Fitting a nanobody to a charged helical surface

How does a binder grip a surface where opposite charges sit side by side, with small greasy patches between them? A charge that suits one neighbor may repel the next, and a hydrocarbon side chain has to find something nonpolar to lie against. That was the problem posed by this largely helical site on NADPH-dependent 7-cyano-7-deazaguanine reductase. All structures and outcomes here came from prediction rather than measurement, and real binding may differ.

The target sequence: MLDAEKLRELRSILKTIPNEFEGREYTVELFTEELTSRCPFRGLPDFYRLRLIYVPDRDLVELKSLKFYLQGFRDVGITHESLLNVIFEDLLDLLKPRYLRAELYVNVRGGIRTTVRREHGEPCGTACGVREGTIPEGR

The starting nanobody: QVQLQESGGGLVQAGGSLRLSCAVSGITVSDAIMYWYRQAPGKQRELVAIILLLGLIIYADSAKGRFTISRDNTKNTVYLQMDNLKPEDTAVYYCNANRRNEEYWGQGTQVTVSS

Folding the sequences together gives this model.
């Protein structure tokens, strides 16, 4: 069950900085292994790796605020699918980018590996360097 | 220049229904995260419902199963359908929008539920 008040508080953490190259098409890729939340049924921690890829328009996400925003999910009871979708929708509104892709990789302690993905907008062409790939193991 | 105008409040008997409207000007409702809040006398303002940019909906526990948030892009309006109303739903209801890092509030509409 989602805590709407907590999610609203987290959204308020996010900030932007200006994209000084607004007229140019390029890709920003962000990756973290430091995302956690709580199982909504038992409250045990879940651990994730998150990749964010976007083609900015006016704004870039300010990285300090993104760090605190993601850390704020540590105490949120939320399913893996809902977590990705909330992050995705928050960043989409914050940045209004030309393209956004989010990939959530769930660290598994059982027999099932989960990956949740979502994207919106027109990707930059292959010339912009958007790459397909897994997050490197052990790094 | 962004304005949010709530309407549809009033007096209703317990068990009844109301539909609140939030007419928005100055921004497009599908380009913002839209919220309903309420504040009962002597209490802190509380979140009731969220509709995210692409339509994902999140309800507070007090609203689940009885309230429905929706959005009509052609009328640039957000709604809160409130069914099976109870006296504890008596409050001023506020529409709120967040677009990028800009927040906008309506003036509120009174809902009074008699027993």
């Amino acid at each position: 069950m989602l805590d709407a008040e907590k999610l609203r508080e987290l959204r308020s953490i996010l900030k932007t900085i200006p994209n000084e190259f607004e007229g140019r098409e390029y890709t920003v890729e962000l990756f973290t292994e430091e995302l956690t939340s709580r199982c909504p049924f038992r409250g045990l921690p879940d651990f994730y790796r998150l990749r964010l890829i976007y083609v900015p328009d006016r704004d870039l996400v300010e990285l300090k605020s993104l760090k605190f925003y993601l850390q704020g999910f540590r105490d949120v009871g939320i399913t893996h699918e809902s977590l990705l979708n909330v992050i995705f929708e928050d960043l989409l509104d914050l940045l209004k980018p030309r393209y956004l892709r989010a990939e959530l990789y769930v660290n598994v302690r059982g027999g099932i590996r989960t990956t949740v993905r979502r994207e919106h907008g027109e990707p930059c062409g292959t010339a912009c360097g958007v790459r397909e790939g897994t997050i490197p193991e052990g790094r | 220049q962004v304005q949010l105008q709530e309407s549809g409040g009033g007096l209703v008997q317990a068990g009844g229904s109301l539909r609140l409207s939030c007419a928005v000007s100055g921004i497009t409702v599908s380009d913002a995260i839209m919220y309903w809040y309420r504040q009962a006398p002597g209490k802190q303002r509380e979140l009731v419902a969220i509709i995210l940019l692409l339509g994902l909906i999140i309800y507070a526990d007090s609203a689940k199963g009885r309230f429905t948030i929706s959005r009509d892009n052609t009328k640039n309006t957000v709604y809160l359908q409130m069914d099976n109303l109870k006296p504890e739903d008596t409050a001023v209801y506020y529409c709120n929008a967040n677009r990028r890092n800009e927040e906008y509030w309506g003036q509120g509409t009174q809902v009074t539920v008699s027993s």

Residues are numbered sequentially along each chain, not by an antibody scheme. In the starting model, the nanobody's CDR2 lay along the target helix bearing N85, E89 and D93, while CDR1 and CDR3 reached the target's R8 and K96. Each trial altered the working design, meaning the best nanobody so far.

Trial 1 made the change N101L in CDR3, and the calculation strongly disfavored it. The asparagine had hydrogen-bonded to the backbone of the target's L14, which a leucine side chain cannot do. That loss may have mattered in this setting, but the model found no reliable pose to confirm it.

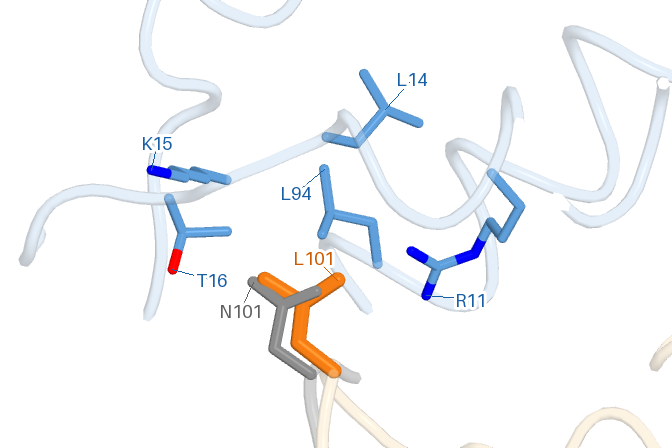
N101L laid onto the earlier pose near the target's L14, K15 and T16, with the old side chain gray, the new one orange and target residues blue. The close-ups each come from a single predicted structure, whose polar contacts are dashed; only those that persist from model to model count as bonds in the text.

Trial 2, Y35R in CDR1, was also heavily disfavored. The tyrosine had rested against the target's R8 and hydrogen-bonded to it. No dependable pose emerged, though trading that ring for a positive charge beside another arginine plausibly made a poor match.

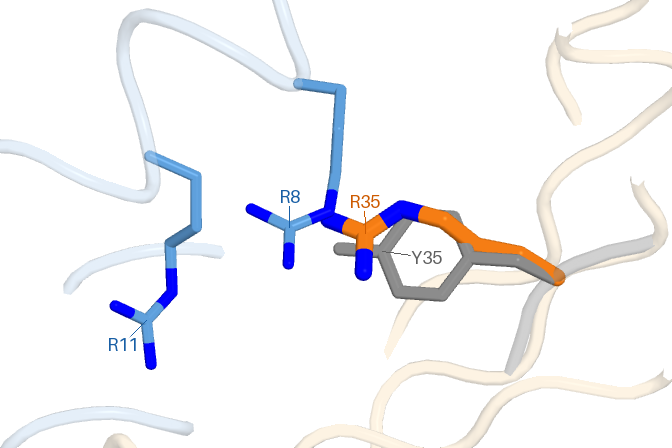
Y35R laid onto the earlier pose beside the target's R8 and R11.

In trial 3, the calculation came down hard against L53N in CDR2. The leucine had covered the target's L92 and D93, with its backbone bonded to E89. Asparagine gained a hydrogen bond to D93 but lost the L92 contact and the backbone bond, suggesting that a polar bond was poor payment for nonpolar packing here.

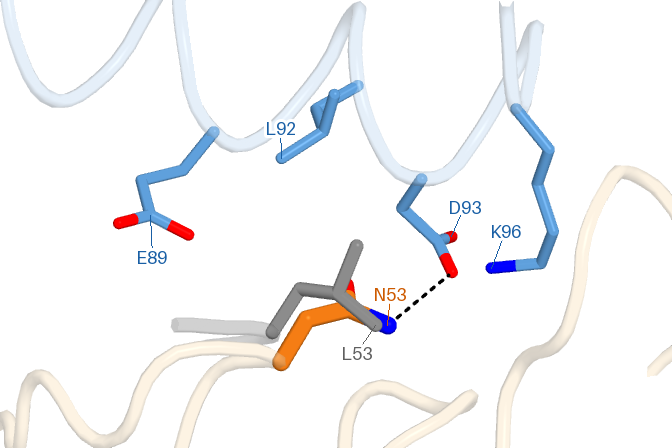
L53N with the target's E89, L92 and D93.

Trial 4 brought R100Q in CDR3, which the calculation favored. The arginine had formed a salt bridge with the target's D59, but also sat close to the target's positive R58. Glutamine kept the backbone bonds to R11 and D93 and hydrogen-bonded to both D59 and the backbone of L94. A neutral amide probably satisfied this mixed patch without the repulsion, although the binder's R99 now lay near the like charge of the target's K96. Q100 joined the working design.

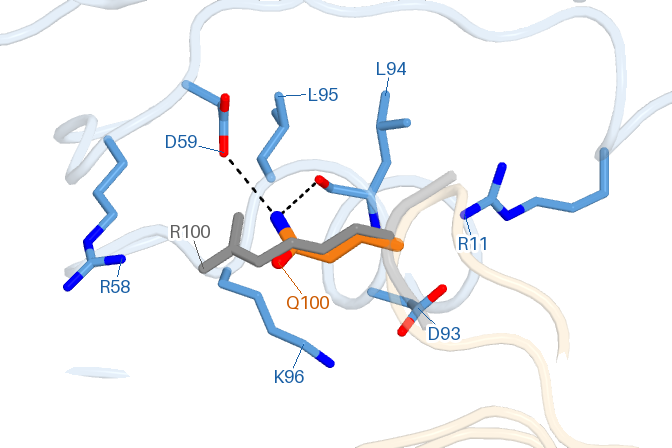
R100Q among the target's R11, R58, D59, D93 and L94.

N98L in CDR3, trial 5, was favored as well. The asparagine had only grazed the target's R8, R11 and D93, whereas leucine settled against R11. Arginine has a hydrocarbon stalk beneath its charged tip, and covering it may explain the gain. The change was kept, even though the binder's N101 lost hydrogen bonds to the target's R11 and L14.

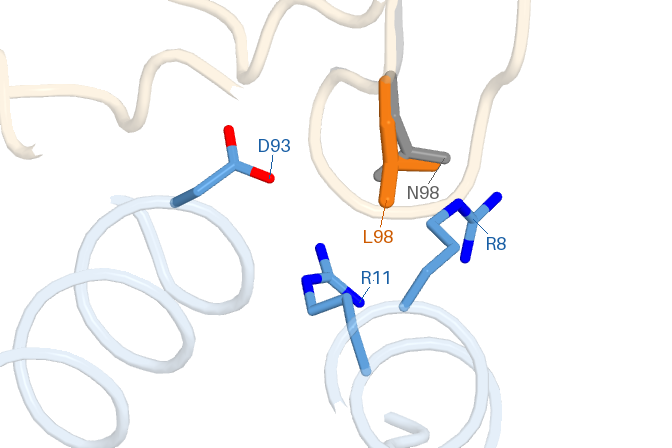
N98L with the target's R8, R11 and D93.

Trial 6 tested L56D in CDR2 and was disfavored by a wide margin. The leucine had leaned on the target's N85. Aspartate made a salt bridge to the target's R118 but came close to the negative E89, and the binder's I50 and I58 lost contact with the target's A4 and L7, respectively. Repulsion and looser packing apparently outweighed the new ion pair.

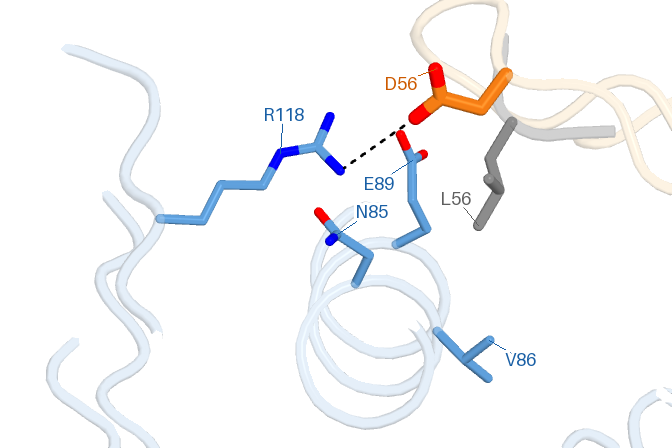
L56D near the target's N85, E89 and R118.

In trial 7, A32N in CDR1 was sharply disfavored. The alanine had scarcely reached the target's D93, and asparagine added a hydrogen bond to K96. Yet the binder's D31 lost its salt bridge to that lysine, and its L54 lost both packing and a backbone bond to the target's E89. A few contacts formed elsewhere, but the larger side chain seemed to disturb more valuable ones.

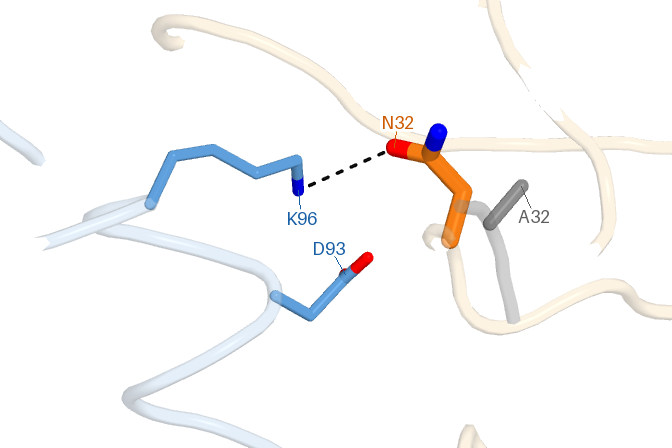
A32N with the target's D93 and K96.

Trial 8 combined L52S in CDR2 with L98D, Q100R and E103D in CDR3, a set the calculation strongly disfavored. S52 added a hydrogen bond to the target's E89, and D103 preserved the salt bridge to R8. However, D98 gave up the packing on R11 and approached the target's acidic D93, while R100 sat near its basic R58 and K96. The binder's L53 also lost its backbone bond to E89. Like charges were likely culprits, though no single change could be blamed.

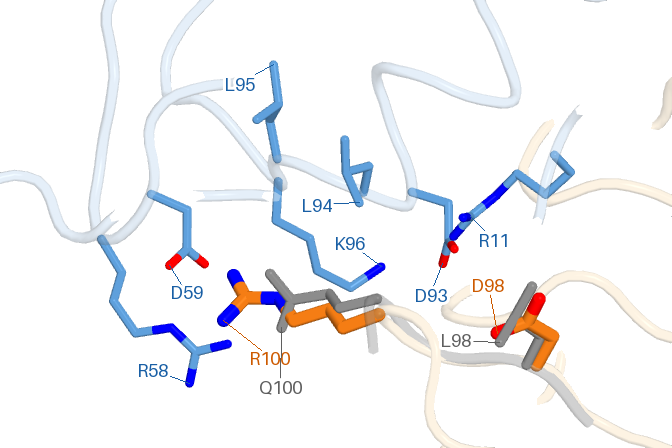
Q100R and L98D among the target's R11, R58, D93 and K96.

Trial 9 joined L53Y in CDR2 to L98I, R99Q and N101M in CDR3, and the result was heavily disfavored. The original side chains had touched the target's L92 and D93, R11, K96 and T16, respectively. Tyrosine may have been too bulky at 53, but with four changes and no trustworthy pose, the cause stayed open.

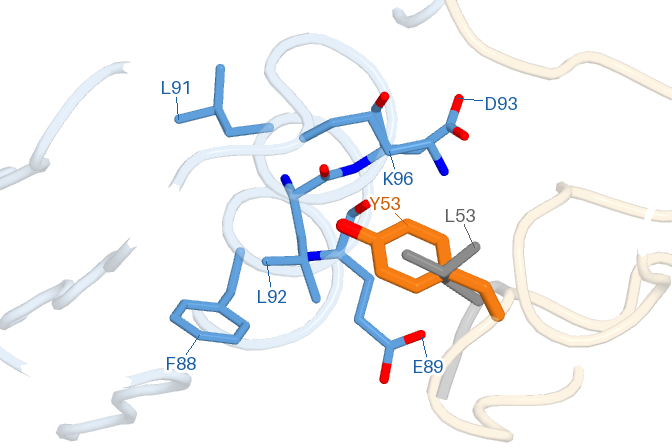
L53Y laid onto the earlier pose near the target's E89, L92 and D93.

Trial 10 made L53I, G55S and Y59L in and around CDR2, together with N101L in CDR3, and the calculation favored the combination. Isoleucine kept the leucine's contacts and added packing against the target's E89. Binder positions 55 and 59 stayed at the fringe, and L101 gave up a hydrogen bond to the target's T16. Elsewhere, the binder's I33, L47 and L56 gained contact with the target's R11, R8 and V86, respectively. A snugger overall fit may have been responsible, but no one change could claim it. All four were carried forward, including the N101L that had been disfavored alone in the starting design.

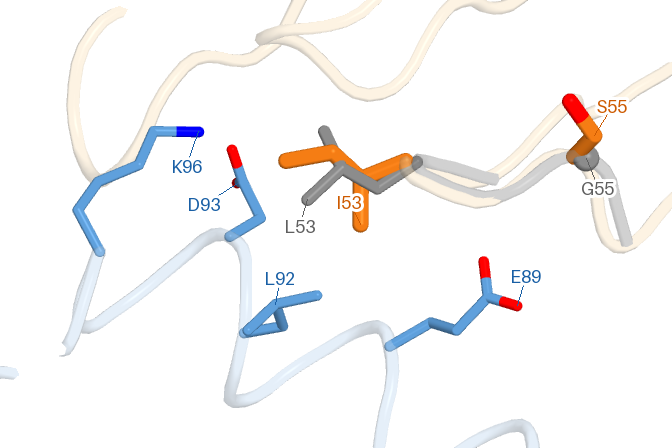
L53I and G55S with the target's E89, L92 and D93.

Trial 11, with Y35D in CDR1, L56D in CDR2, and L98Y and E103K in CDR3, was strongly disfavored. It replaced side chains that had packed on the target's R8, N85, V86 and R11, and turned R8's salt-bridge partner positive. Any of these could have hurt, and the pose was too uncertain to separate them.

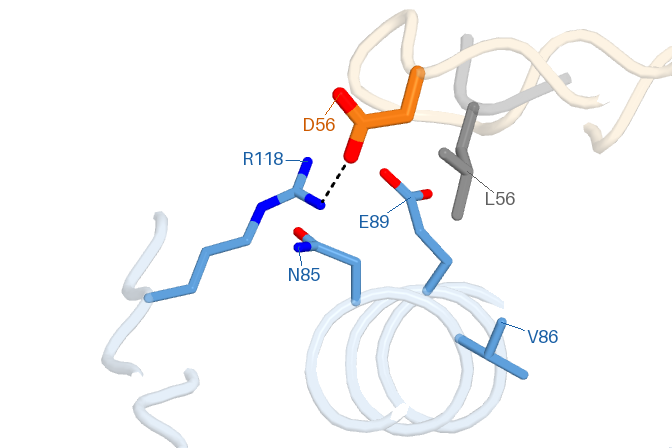
L56D with the target's N85, V86, E89 and R118.

Y35F in CDR1 was trial 12, and the calculation disfavored it severely. Both rings packed on the target's R8, and by this stage the tyrosine showed no hydrogen bond to it, so the local contacts did not explain the cost of removing a hydroxyl. The binder may have shifted: its I33 and L47 lost the target's R11 and R8, while its L54 and D61 picked up the target's R118 and M1.

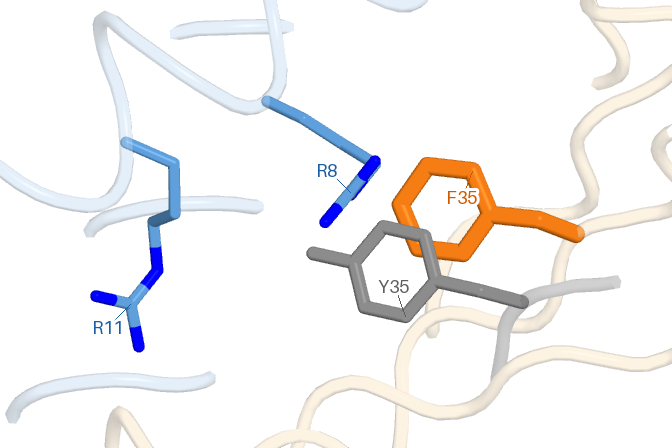
Y35F beside the target's R8 and R11.

Trial 13 grouped D31N in CDR1, I50M and I58V in CDR2, and E103S in CDR3, and was disfavored by a large margin. It removed the acids that had paired with the target's K96 and R8, and reshaped the side chains covering its L2, A4 and L7. Without a credible pose, the charge losses could not be weighed against the packing changes.

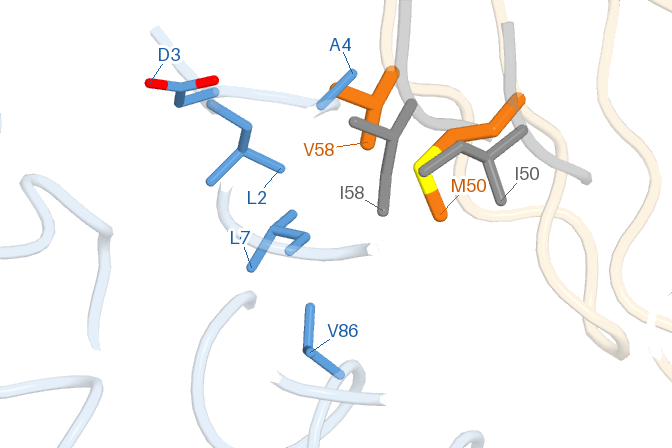
I58V and I50M near the target's L2, A4 and L7.

In trial 14, the calculation strongly disfavored L54R in CDR2. The leucine had nestled among the target's E89, L92 and H120. Arginine might have paired with E89, but no convincing pose was found; perhaps it was too long and polar for that niche, with the target's R118 nearby.

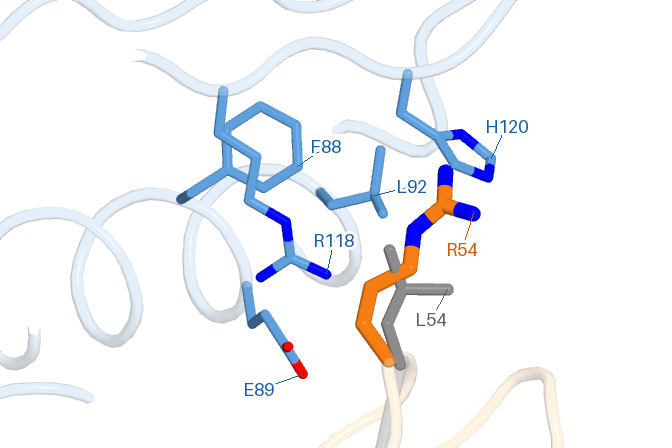
L54R laid onto the earlier pose among the target's E89, L92, R118 and H120.

Trial 15, L56I in CDR2, was likewise heavily disfavored. Isoleucine still touched the target's N85 but exchanged V86 for E89, and the binder's L47 lost contact with the target's R8. Branching closer to the backbone apparently mattered, so hydrophobicity alone was not enough.

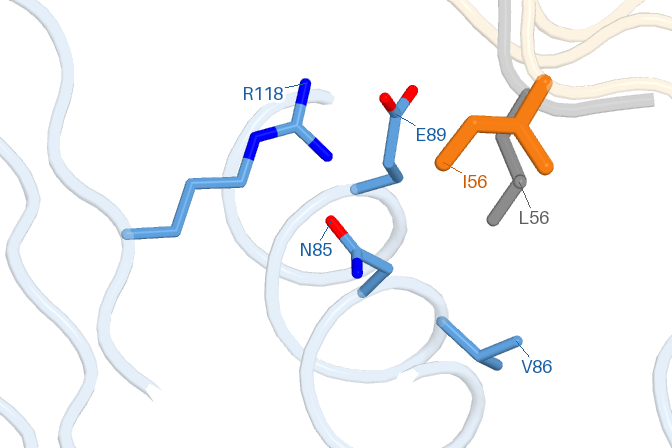
L56I with the target's N85, V86 and E89.

Trial 16 tried I58L in CDR2, which was disfavored, though less severely. Isoleucine had packed against the target's L2, A4 and L7, and leucine only brushed them. The binder's L47 again lost the target's R8. This nonpolar patch, too, seemed sensitive to shape.

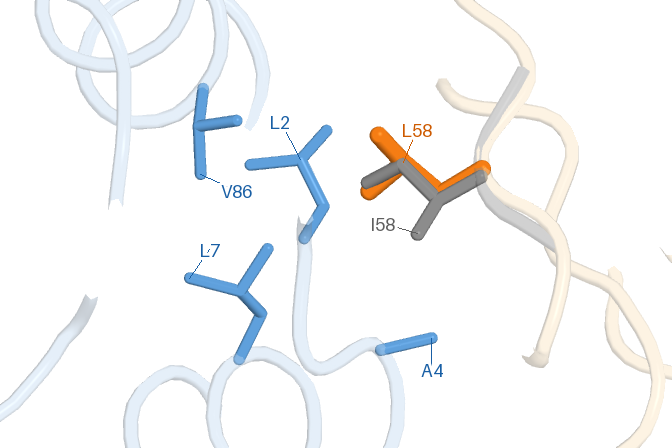
I58L near the target's L2, A4, L7 and V86.

The best design overall was therefore the one from trial 10, carrying L53I, G55S, Y59L, N98L, R100Q and N101L. The calculation strongly favored it over the start and modelled its interface with confidence.

Its sequence: QVQLQESGGGLVQAGGSLRLSCAVSGITVSDAIMYWYRQAPGKQRELVAIILILSLIILADSAKGRFTISRDNTKNTVYLQMDNLKPEDTAVYYCNALRQLEEYWGQGTQVTVSS

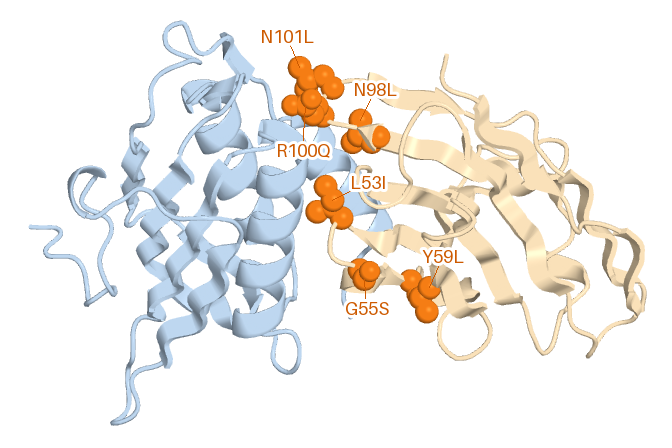
The whole final complex, with the target pale blue, the binder pale orange and the side chains that differ from the start as orange spheres.

So what does this target want? The predictions favored a well-fitted aliphatic CDR2: isoleucine or leucine at 53 and leucine at 54 over the target's E89 and L92, leucine at 56 on its N85 and V86, and isoleucine at 58 on its L2, A4 and L7. They favored tyrosine at binder position 35 against the target's R8, a small residue at 32, leucine at 98 along the target's R11, and neutral glutamine at 100 by the target's D59. The binder's D31 and E103 supplied modelled salt bridges to the target's K96 and R8, although neither was tested alone.

The predictions disfavored putting polar or charged groups in place of that CDR2 packing, placing a charge where it met a like one as well as a partner, and adding a hydrogen bond at the expense of neighboring contacts. Even swaps between leucine and isoleucine could be costly, so on this surface the calculation rewarded the shape of a side chain as well as its chemistry.